Side-chain edits to a minibinder against a Flavobacteriaceae DUF1569 domain-containing protein

The site on this DUF1569 domain-containing protein from Flavobacteriaceae posed a mixed chemical problem. A helix rich in nonpolar side chains lay beside loops bearing aromatic rings and lysines, so a binder had to cover a greasy surface while accommodating the charges around it. All structures and binding effects described here were computed, not measured.

Target sequence: MKSIFEKDAYQEITNRLNNLTSQNKAKWGKMNVTEMLSHCRKPFEVALQEVTIEKPNIVMRLLFKMVSPSLYNDKPWKQGLPTAKEFIEHIDNSAFEAQKNLLKSKIEQISQSEAFFKPSKVHPYFGKFNSEQWGKSFYKHLDHHFRQFGV

Starting minibinder, 89 residues: SKEFESFSPLEQSIILAVGEAMLRFLAGEISALELLAIVDEQLSQVEPGSRAAREVIDAIEPFLDIFADLTDEEKRALQRLKRKWRDPN

This is the structural model for those sequences.
Amino acid sequence: MKSIFEKDAYQEITNRLNNLTSQNKAKWGKMNVTEMLSHCRKPFEVALQEVTIEKPNIVMRLLFKMVSPSLYNDKPWKQGLPTAKEFIEHIDNSAFEAQKNLLKSKIEQISQSEAFFKPSKVHPYFGKFNSEQWGKSFYKHLDHHFRQFGV
Amino acid sequence: SKEFESFSPLEQSIILAVGEAMLRFLAGEISALELLAIVDEQLSQVEPGSRAAREVIDAIEPFLDIFADLTDEEKRALQRLKRKWRDPN
Repeated sequence: MKSIFEKDAYQEITNRLNNLTSQNKAKWGKMNVTEMLSHCRKPFEVALQEVTIEKPNIVMRLLFKMVSPSLYNDKPWKQGLPTAKEFIEHIDNSAFEAQKNLLKSKIEQISQSEAFFKPSKVHPYFGKFNSEQWGKSFYKHLDHHFRQFGV
Repeated sequence: SKEFESFSPLEQSIILAVGEAMLRFLAGEISALELLAIVDEQLSQVEPGSRAAREVIDAIEPFLDIFADLTDEEKRALQRLKRKWRDPN
């Protein structure tokens, strides 16, 4: 799995983001492209500790630890996995340019933040990741949703 | 783990089976409806509203929020499981 902390991966992701327009349609799921941009941004805010989320219960920690390698391993997530619109904020497509700029800025901030992740950070749901695992998880999540929208 | 051992052997087997089903869902081997059906079957072994039932449902909801785009049918199935196991009555 590529890592967002690698120059070539950052450039690839930035180029793919620049190719998105408000007209791109999901190949699967019910999100519009603007909702996808916001959905991709939120995990970065949590990882950078800009947003606090509720502490998970013990079963959640155990189950999410079991699935946590899927966030950074080389096994791609299934294409056509649906994304629940009811569990994400609905965003009107007129906000496309604003959400694109917010995600672009957040990706740039993350790509420059490897040192923040080097002392290993705990994901609230998935447990302890080192900087390589963080960088791979960020790339994998973006890659999945960018493929979802044809870029 | 140490916290995992606070559950009974039955509850431990339920949690592990749910985790395996979550991995199969991510691999594309089962649908979200099939995952929810496995959760319902596994939780039939414990009391509705029990700690194990509540905590399993509390894990499934954010998992599906991260990894799924539920159809209307799948959403209704999740809501039925929540009422049955998380919040009985």

In each step, a script applied edits to the parent sequence, meaning the best binder so far. Edited positions always belong to the binder.

Step 1, Ala59→Val + Ile66→Tyr, came out behind in the prediction. In binder helix 4, Ala59 had rested against target Met60, and Ile66 against target Tyr125 and Phe126. The variant could not be placed reliably on the target, so its contacts offered no explanation, and the starting design was kept.

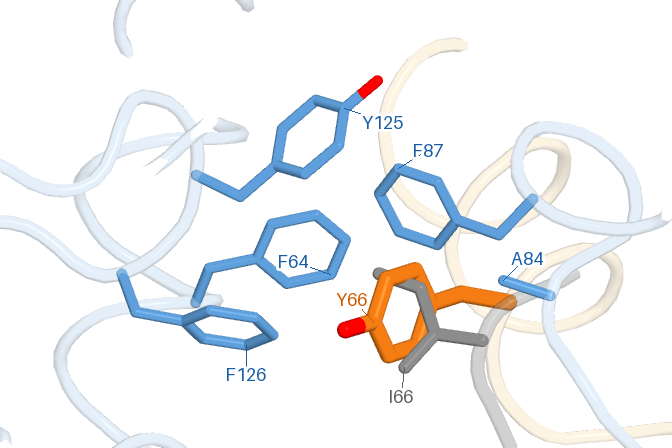
Ile66→Tyr, with the old side chain in gray, the new one in orange, and target residues including Phe64, Tyr125 and Phe126 in blue. The close-ups each come from a single predicted structure, whose polar contacts are dashed; the discussion ignores those that don't recur across predictions.

In step 2, Asp58→Leu + Asp69→Trp left predicted affinity about the same. Binder position 58 only grazed target Asn57 and Met60 with either side chain. At loop position 69, tryptophan gave up the aspartate's hydrogen bond to the target Lys30 backbone but reached target Lys85 and Ile88. Gains and losses may have cancelled, and neither edit was retained.

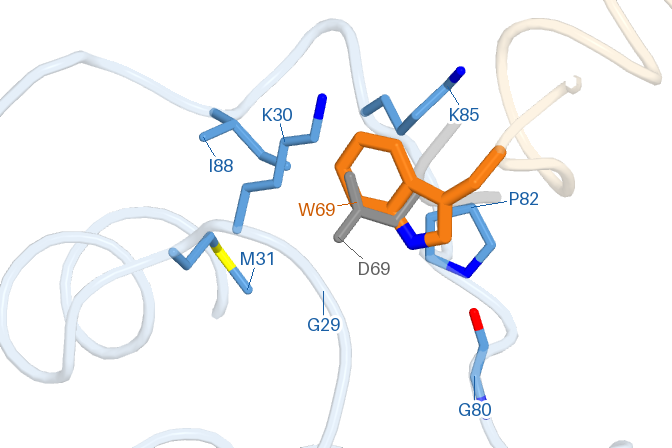
Asp69→Trp near target Gly29, Lys30, Pro82, Lys85 and Ile88.

Step 3, Ile66→Tyr + Ala68→Gly, was predicted to strengthen binding. The binder shifted, and Tyr66 settled among target Pro43, Leu71, Trp77, Phe126 and His141, a ring-rich environment suited to an aromatic side chain. Gly68 lost the backbone hydrogen bond that alanine had made with target Thr83. Glycine's flexibility may have helped seat the tyrosine, which had brought no gain in the step 1 pairing, but neither edit was tested alone. Both entered the parent sequence.

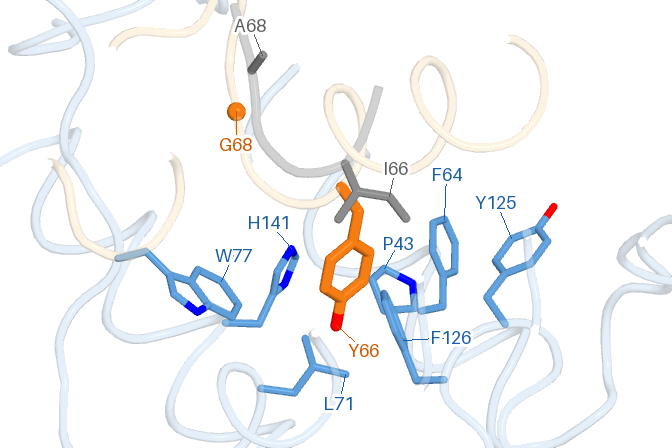
Ile66→Tyr + Ala68→Gly with target Pro43, Leu71, Trp77, Phe126 and His141.

Predicted affinity was lower after step 4, Glu55→Gln + Phe67→Ala, and the pair was dropped. Gln55 preserved the glutamate's contacts with target Asn57 and Val59, whereas Ala67 scarcely reached target Trp77, against which the phenylalanine had lain. Loss of that aromatic packing seemed the likelier cause.

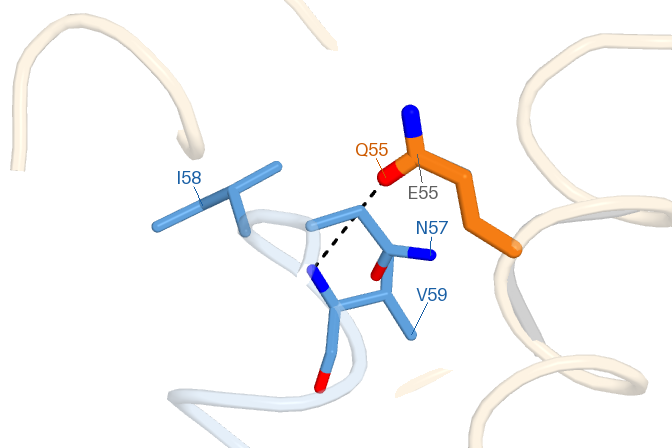
Glu55→Gln beside target Asn57, Ile58 and Val59.

Step 5 introduced Ile30→Glu + Asp65→Leu, which was predicted to weaken binding and was not kept. The original residues had only brushed the target, and their replacements made no lasting contact. The effect may have been indirect, since binder Tyr66 lost target Pro43 and binder Phe25 moved from target Lys78 to Leu81.

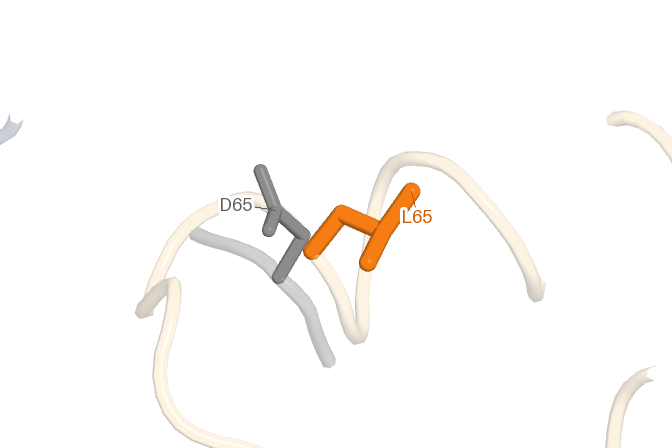
Asp65→Leu, with no target residue near enough to be drawn.

With Ala59→Tyr + Pro62→Ile, step 6 came out far behind in the prediction. Tyr59 reached target Leu63 and Phe64 as well as Met60, and Ile62 kept the proline's partners. However, binder Met22 parted from target Phe64, and binder Asp72 lost its salt bridge to target Lys30. The added bulk may have disturbed the surrounding fit, and the parent sequence stood.

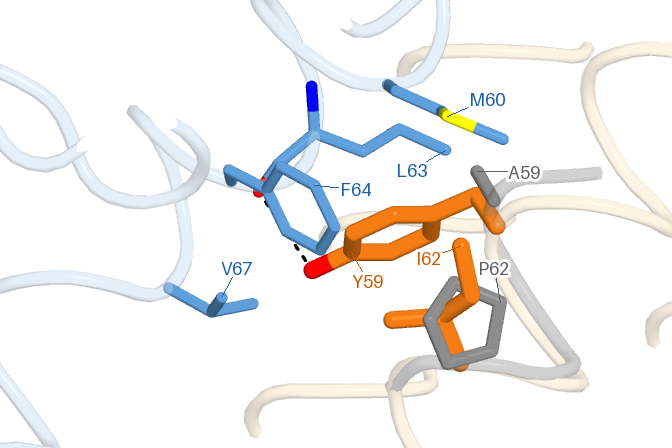
Ala59→Tyr + Pro62→Ile against target Met60, Leu63, Phe64 and Val67.

Step 7, Ile15→Leu + Tyr66→Met, gave much lower predicted affinity and was discarded. Met66 touched only target Tyr125, abandoning the pocket that tyrosine had occupied, which suggested that a flexible chain was a poor substitute for the ring. In binder helix 2, Leu15 kept target Val59 but lost Leu63, so either edit could have contributed.

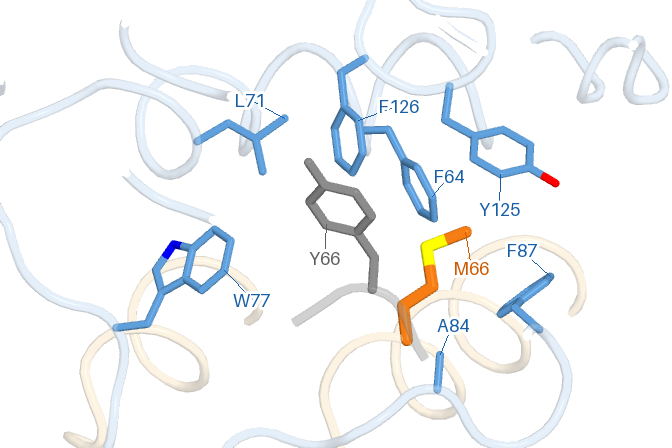
Tyr66→Met with target Leu71, Trp77, Tyr125 and Phe126.

In step 8, Phe67→Ala + Gly68→Asp was predicted to weaken binding greatly. Binder Phe67 had leaned on target Trp77, while Gly68 had no stable partner. No dependable bound arrangement emerged for the variant, so any cost from the missing ring or a less flexible loop remained conjecture. Neither edit was kept.

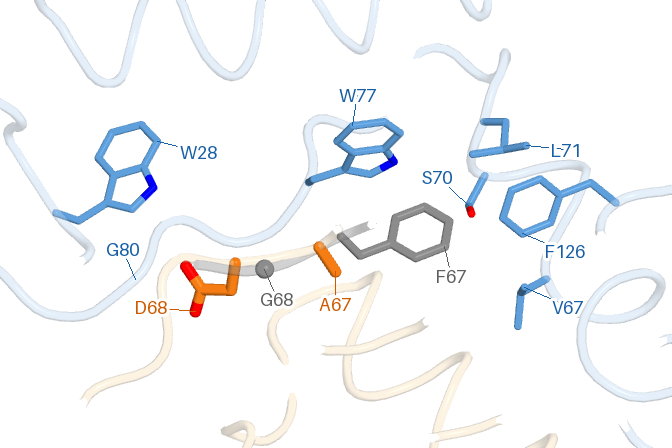
Phe67→Ala + Gly68→Asp laid onto the parent's pose, near target Val67, Ser70, Leu71 and Trp77.

Step 9, Met22→Ile + Asp58→Glu, fell far behind in the prediction and was set aside. Binder Met22 had spanned target Leu63, Phe64 and Val67, but the shorter, branched isoleucine only skimmed Leu63 and Val67. Glu58 gained a hydrogen bond to target Asn57, which apparently could not offset the lost nonpolar packing.

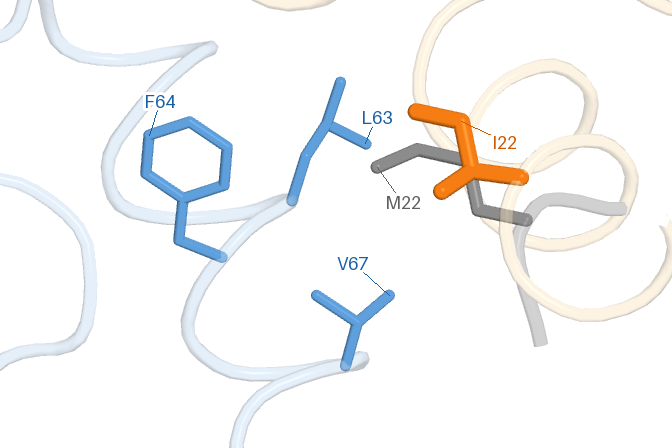
Met22→Ile facing target Leu63, Phe64 and Val67.

Asp58→Ile + Asp65→Tyr, in step 10, made predicted affinity much lower. Ile58 stayed peripheral, while Tyr65 lay against target Ala84 and formed a backbone hydrogen bond with it. The binder shifted, separating its Pro62 from target Phe64 and breaking the hydrogen bond from its Glu55 to target Val59. That displacement plausibly outweighed the new contact, and the edits were dropped.

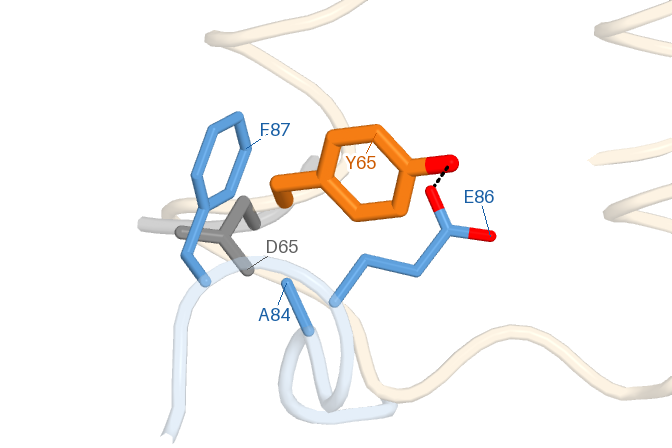
Asp65→Tyr near target Ala84, Glu86 and Phe87.

Step 11, Ile15→Leu + Asp65→Pro, was predicted to weaken binding sharply and was not retained. The binder moved along the nonpolar helix: Leu15 exchanged target Val59 and Leu63 for Ile58, and binder Met22 lost target Phe64 and Val67. Pro65 hardly met the target, but with no backbone amide hydrogen it may have distorted helix 4.

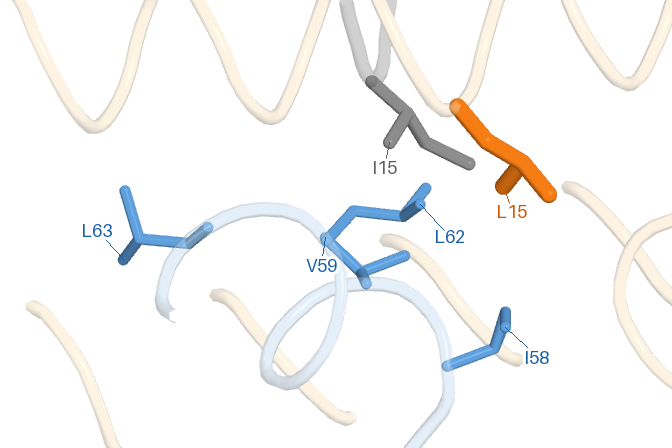
Ile15→Leu with target Ile58, Val59, Leu62 and Leu63.

In step 12, Ala52→Phe + Ala59→Val came out ahead in the prediction. Phe52 reached target Val59 from a position that had lacked a stable contact. Binder Val59 covered target Val59, Met60, Leu63 and Phe64, where alanine had met only Met60. Fuller burial of this helix probably outweighed the loss of the hydrogen bond from binder Glu55. Valine had also appeared in step 1, without Gly68 or Phe52, so its value may have depended on context. Both edits joined the parent sequence.

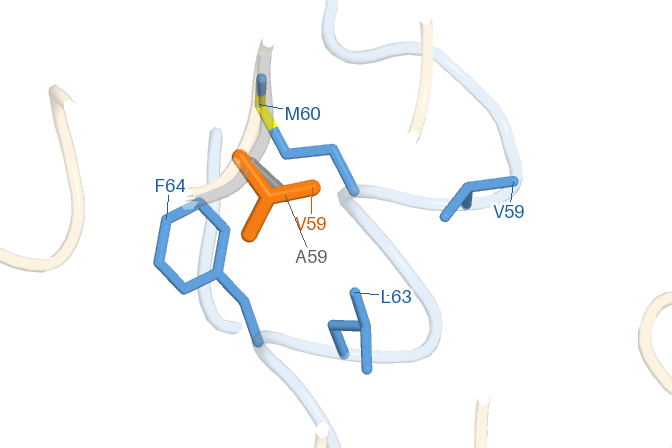
Binder Ala59→Val among target Val59, Met60, Leu63 and Phe64.

Step 13, Glu55→Gln + Asp69→Lys, gave higher predicted affinity. Binder Asp69 had hydrogen-bonded to target Gln148 and the backbone of target Lys30 and Met31. Lysine instead lay along those two loop residues and formed a salt bridge with target Glu35, while the backbone of binder Gln55 gained a hydrogen bond to target Asn57. The charge pairing was a plausible source of the gain, although its share was not isolated. Both edits were carried forward.

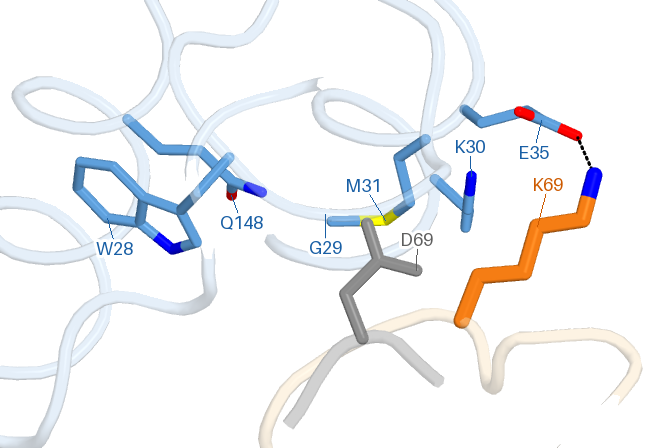
Asp69→Lys near target Lys30, Met31, Glu35 and Gln148.

Leu23→Arg + Val59→Ala put step 14 far behind in the prediction. Arg23 traded nonpolar contact with target Val67 for a position near the like charge of target Lys75, and Ala59 again reached only target Met60. Repulsion and thinner packing could both have mattered, and the parent sequence was unchanged.

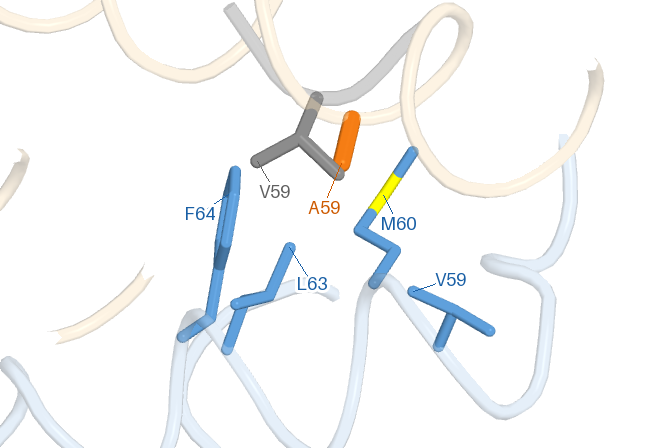
Binder Val59→Ala among target Val59, Met60, Leu63 and Phe64.

For step 15, Asp58→Tyr + Lys69→Ser, predicted affinity was much lower, and the pair was discarded. Tyr58 remained at the fringe of the interface. Ser69 kept target Met31 but lost target Lys30 and the salt bridge to Glu35, consistent with a benefit from a long, positive side chain here.

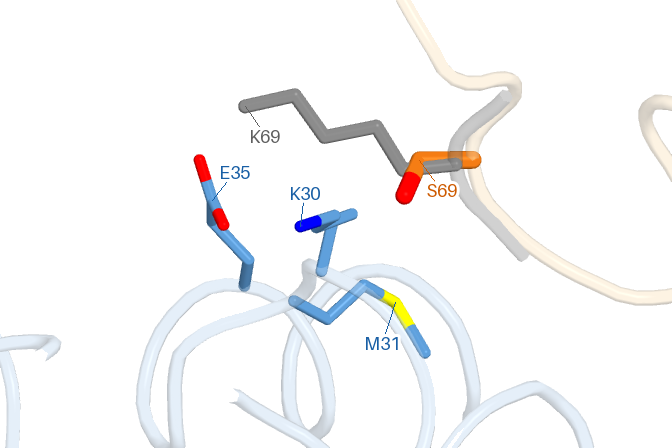
Lys69→Ser beside target Lys30, Met31 and Glu35.

Step 16, Val18→Phe + Tyr66→Leu, was predicted to weaken binding substantially and was not kept. Phe18 met target Leu63, as valine had. Leu66 still contacted target Phe126 and His39 but lost Pro43, Leu71, Trp77 and His141, again suggesting that an aliphatic side chain could not fill this pocket.

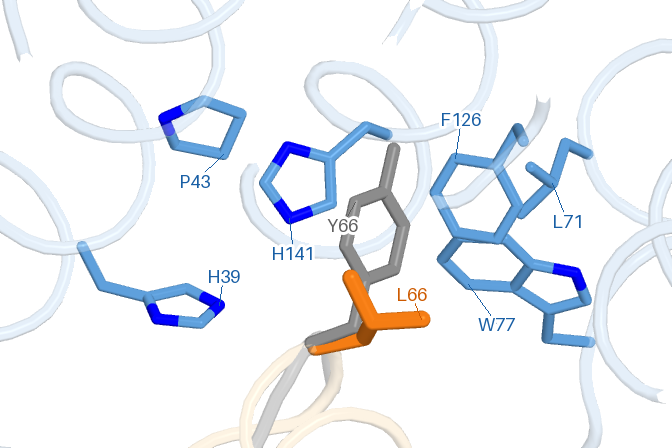
Tyr66→Leu with target His39, Pro43, Leu71, Trp77, Phe126 and His141.

The best design overall arose in step 13 and came out far ahead of the start in the prediction, with a confidently modelled interface. It carried Ala52→Phe + Glu55→Gln + Ala59→Val + Ile66→Tyr + Ala68→Gly + Asp69→Lys.

Final sequence: SKEFESFSPLEQSIILAVGEAMLRFLAGEISALELLAIVDEQLSQVEPGSRFARQVIDVIEPFLDYFGKLTDEEKRALQRLKRKWRDPN

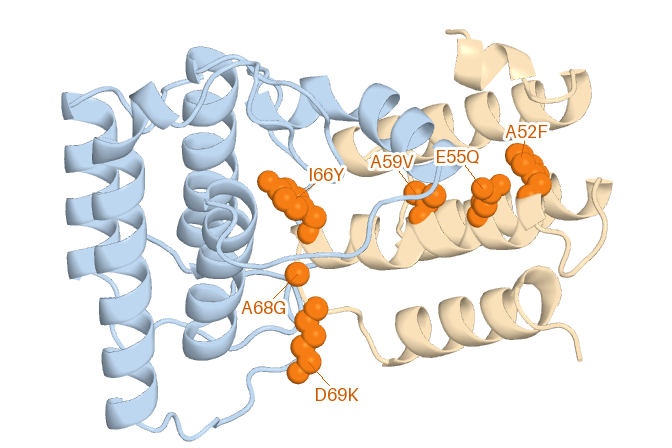
The whole final complex, with the target in pale blue, the binder in pale orange, and side chains that differ from the start as orange spheres.

Although paired edits left individual contributions uncertain, the predictions favored close nonpolar coverage of the target helix from Ile58 to Val67. On the binder this meant isoleucine at 15, a long methionine at 22, leucine at 23, and phenylalanine at 52 together with a compact valine at 59, with Gln55 at the polar edge. They also favored binder Tyr66, accompanied by Gly68, in the pocket around target Trp77 and Phe126, an aromatic ring at binder position 67, and Lys69 within reach of target Glu35. They disfavored variants that removed the rings at binder positions 66 or 67, shortened 22 or 69, crowded 59 and 62, or placed a positive charge at 23. Variants edited at the peripheral positions 58 and 65 brought no predicted gain.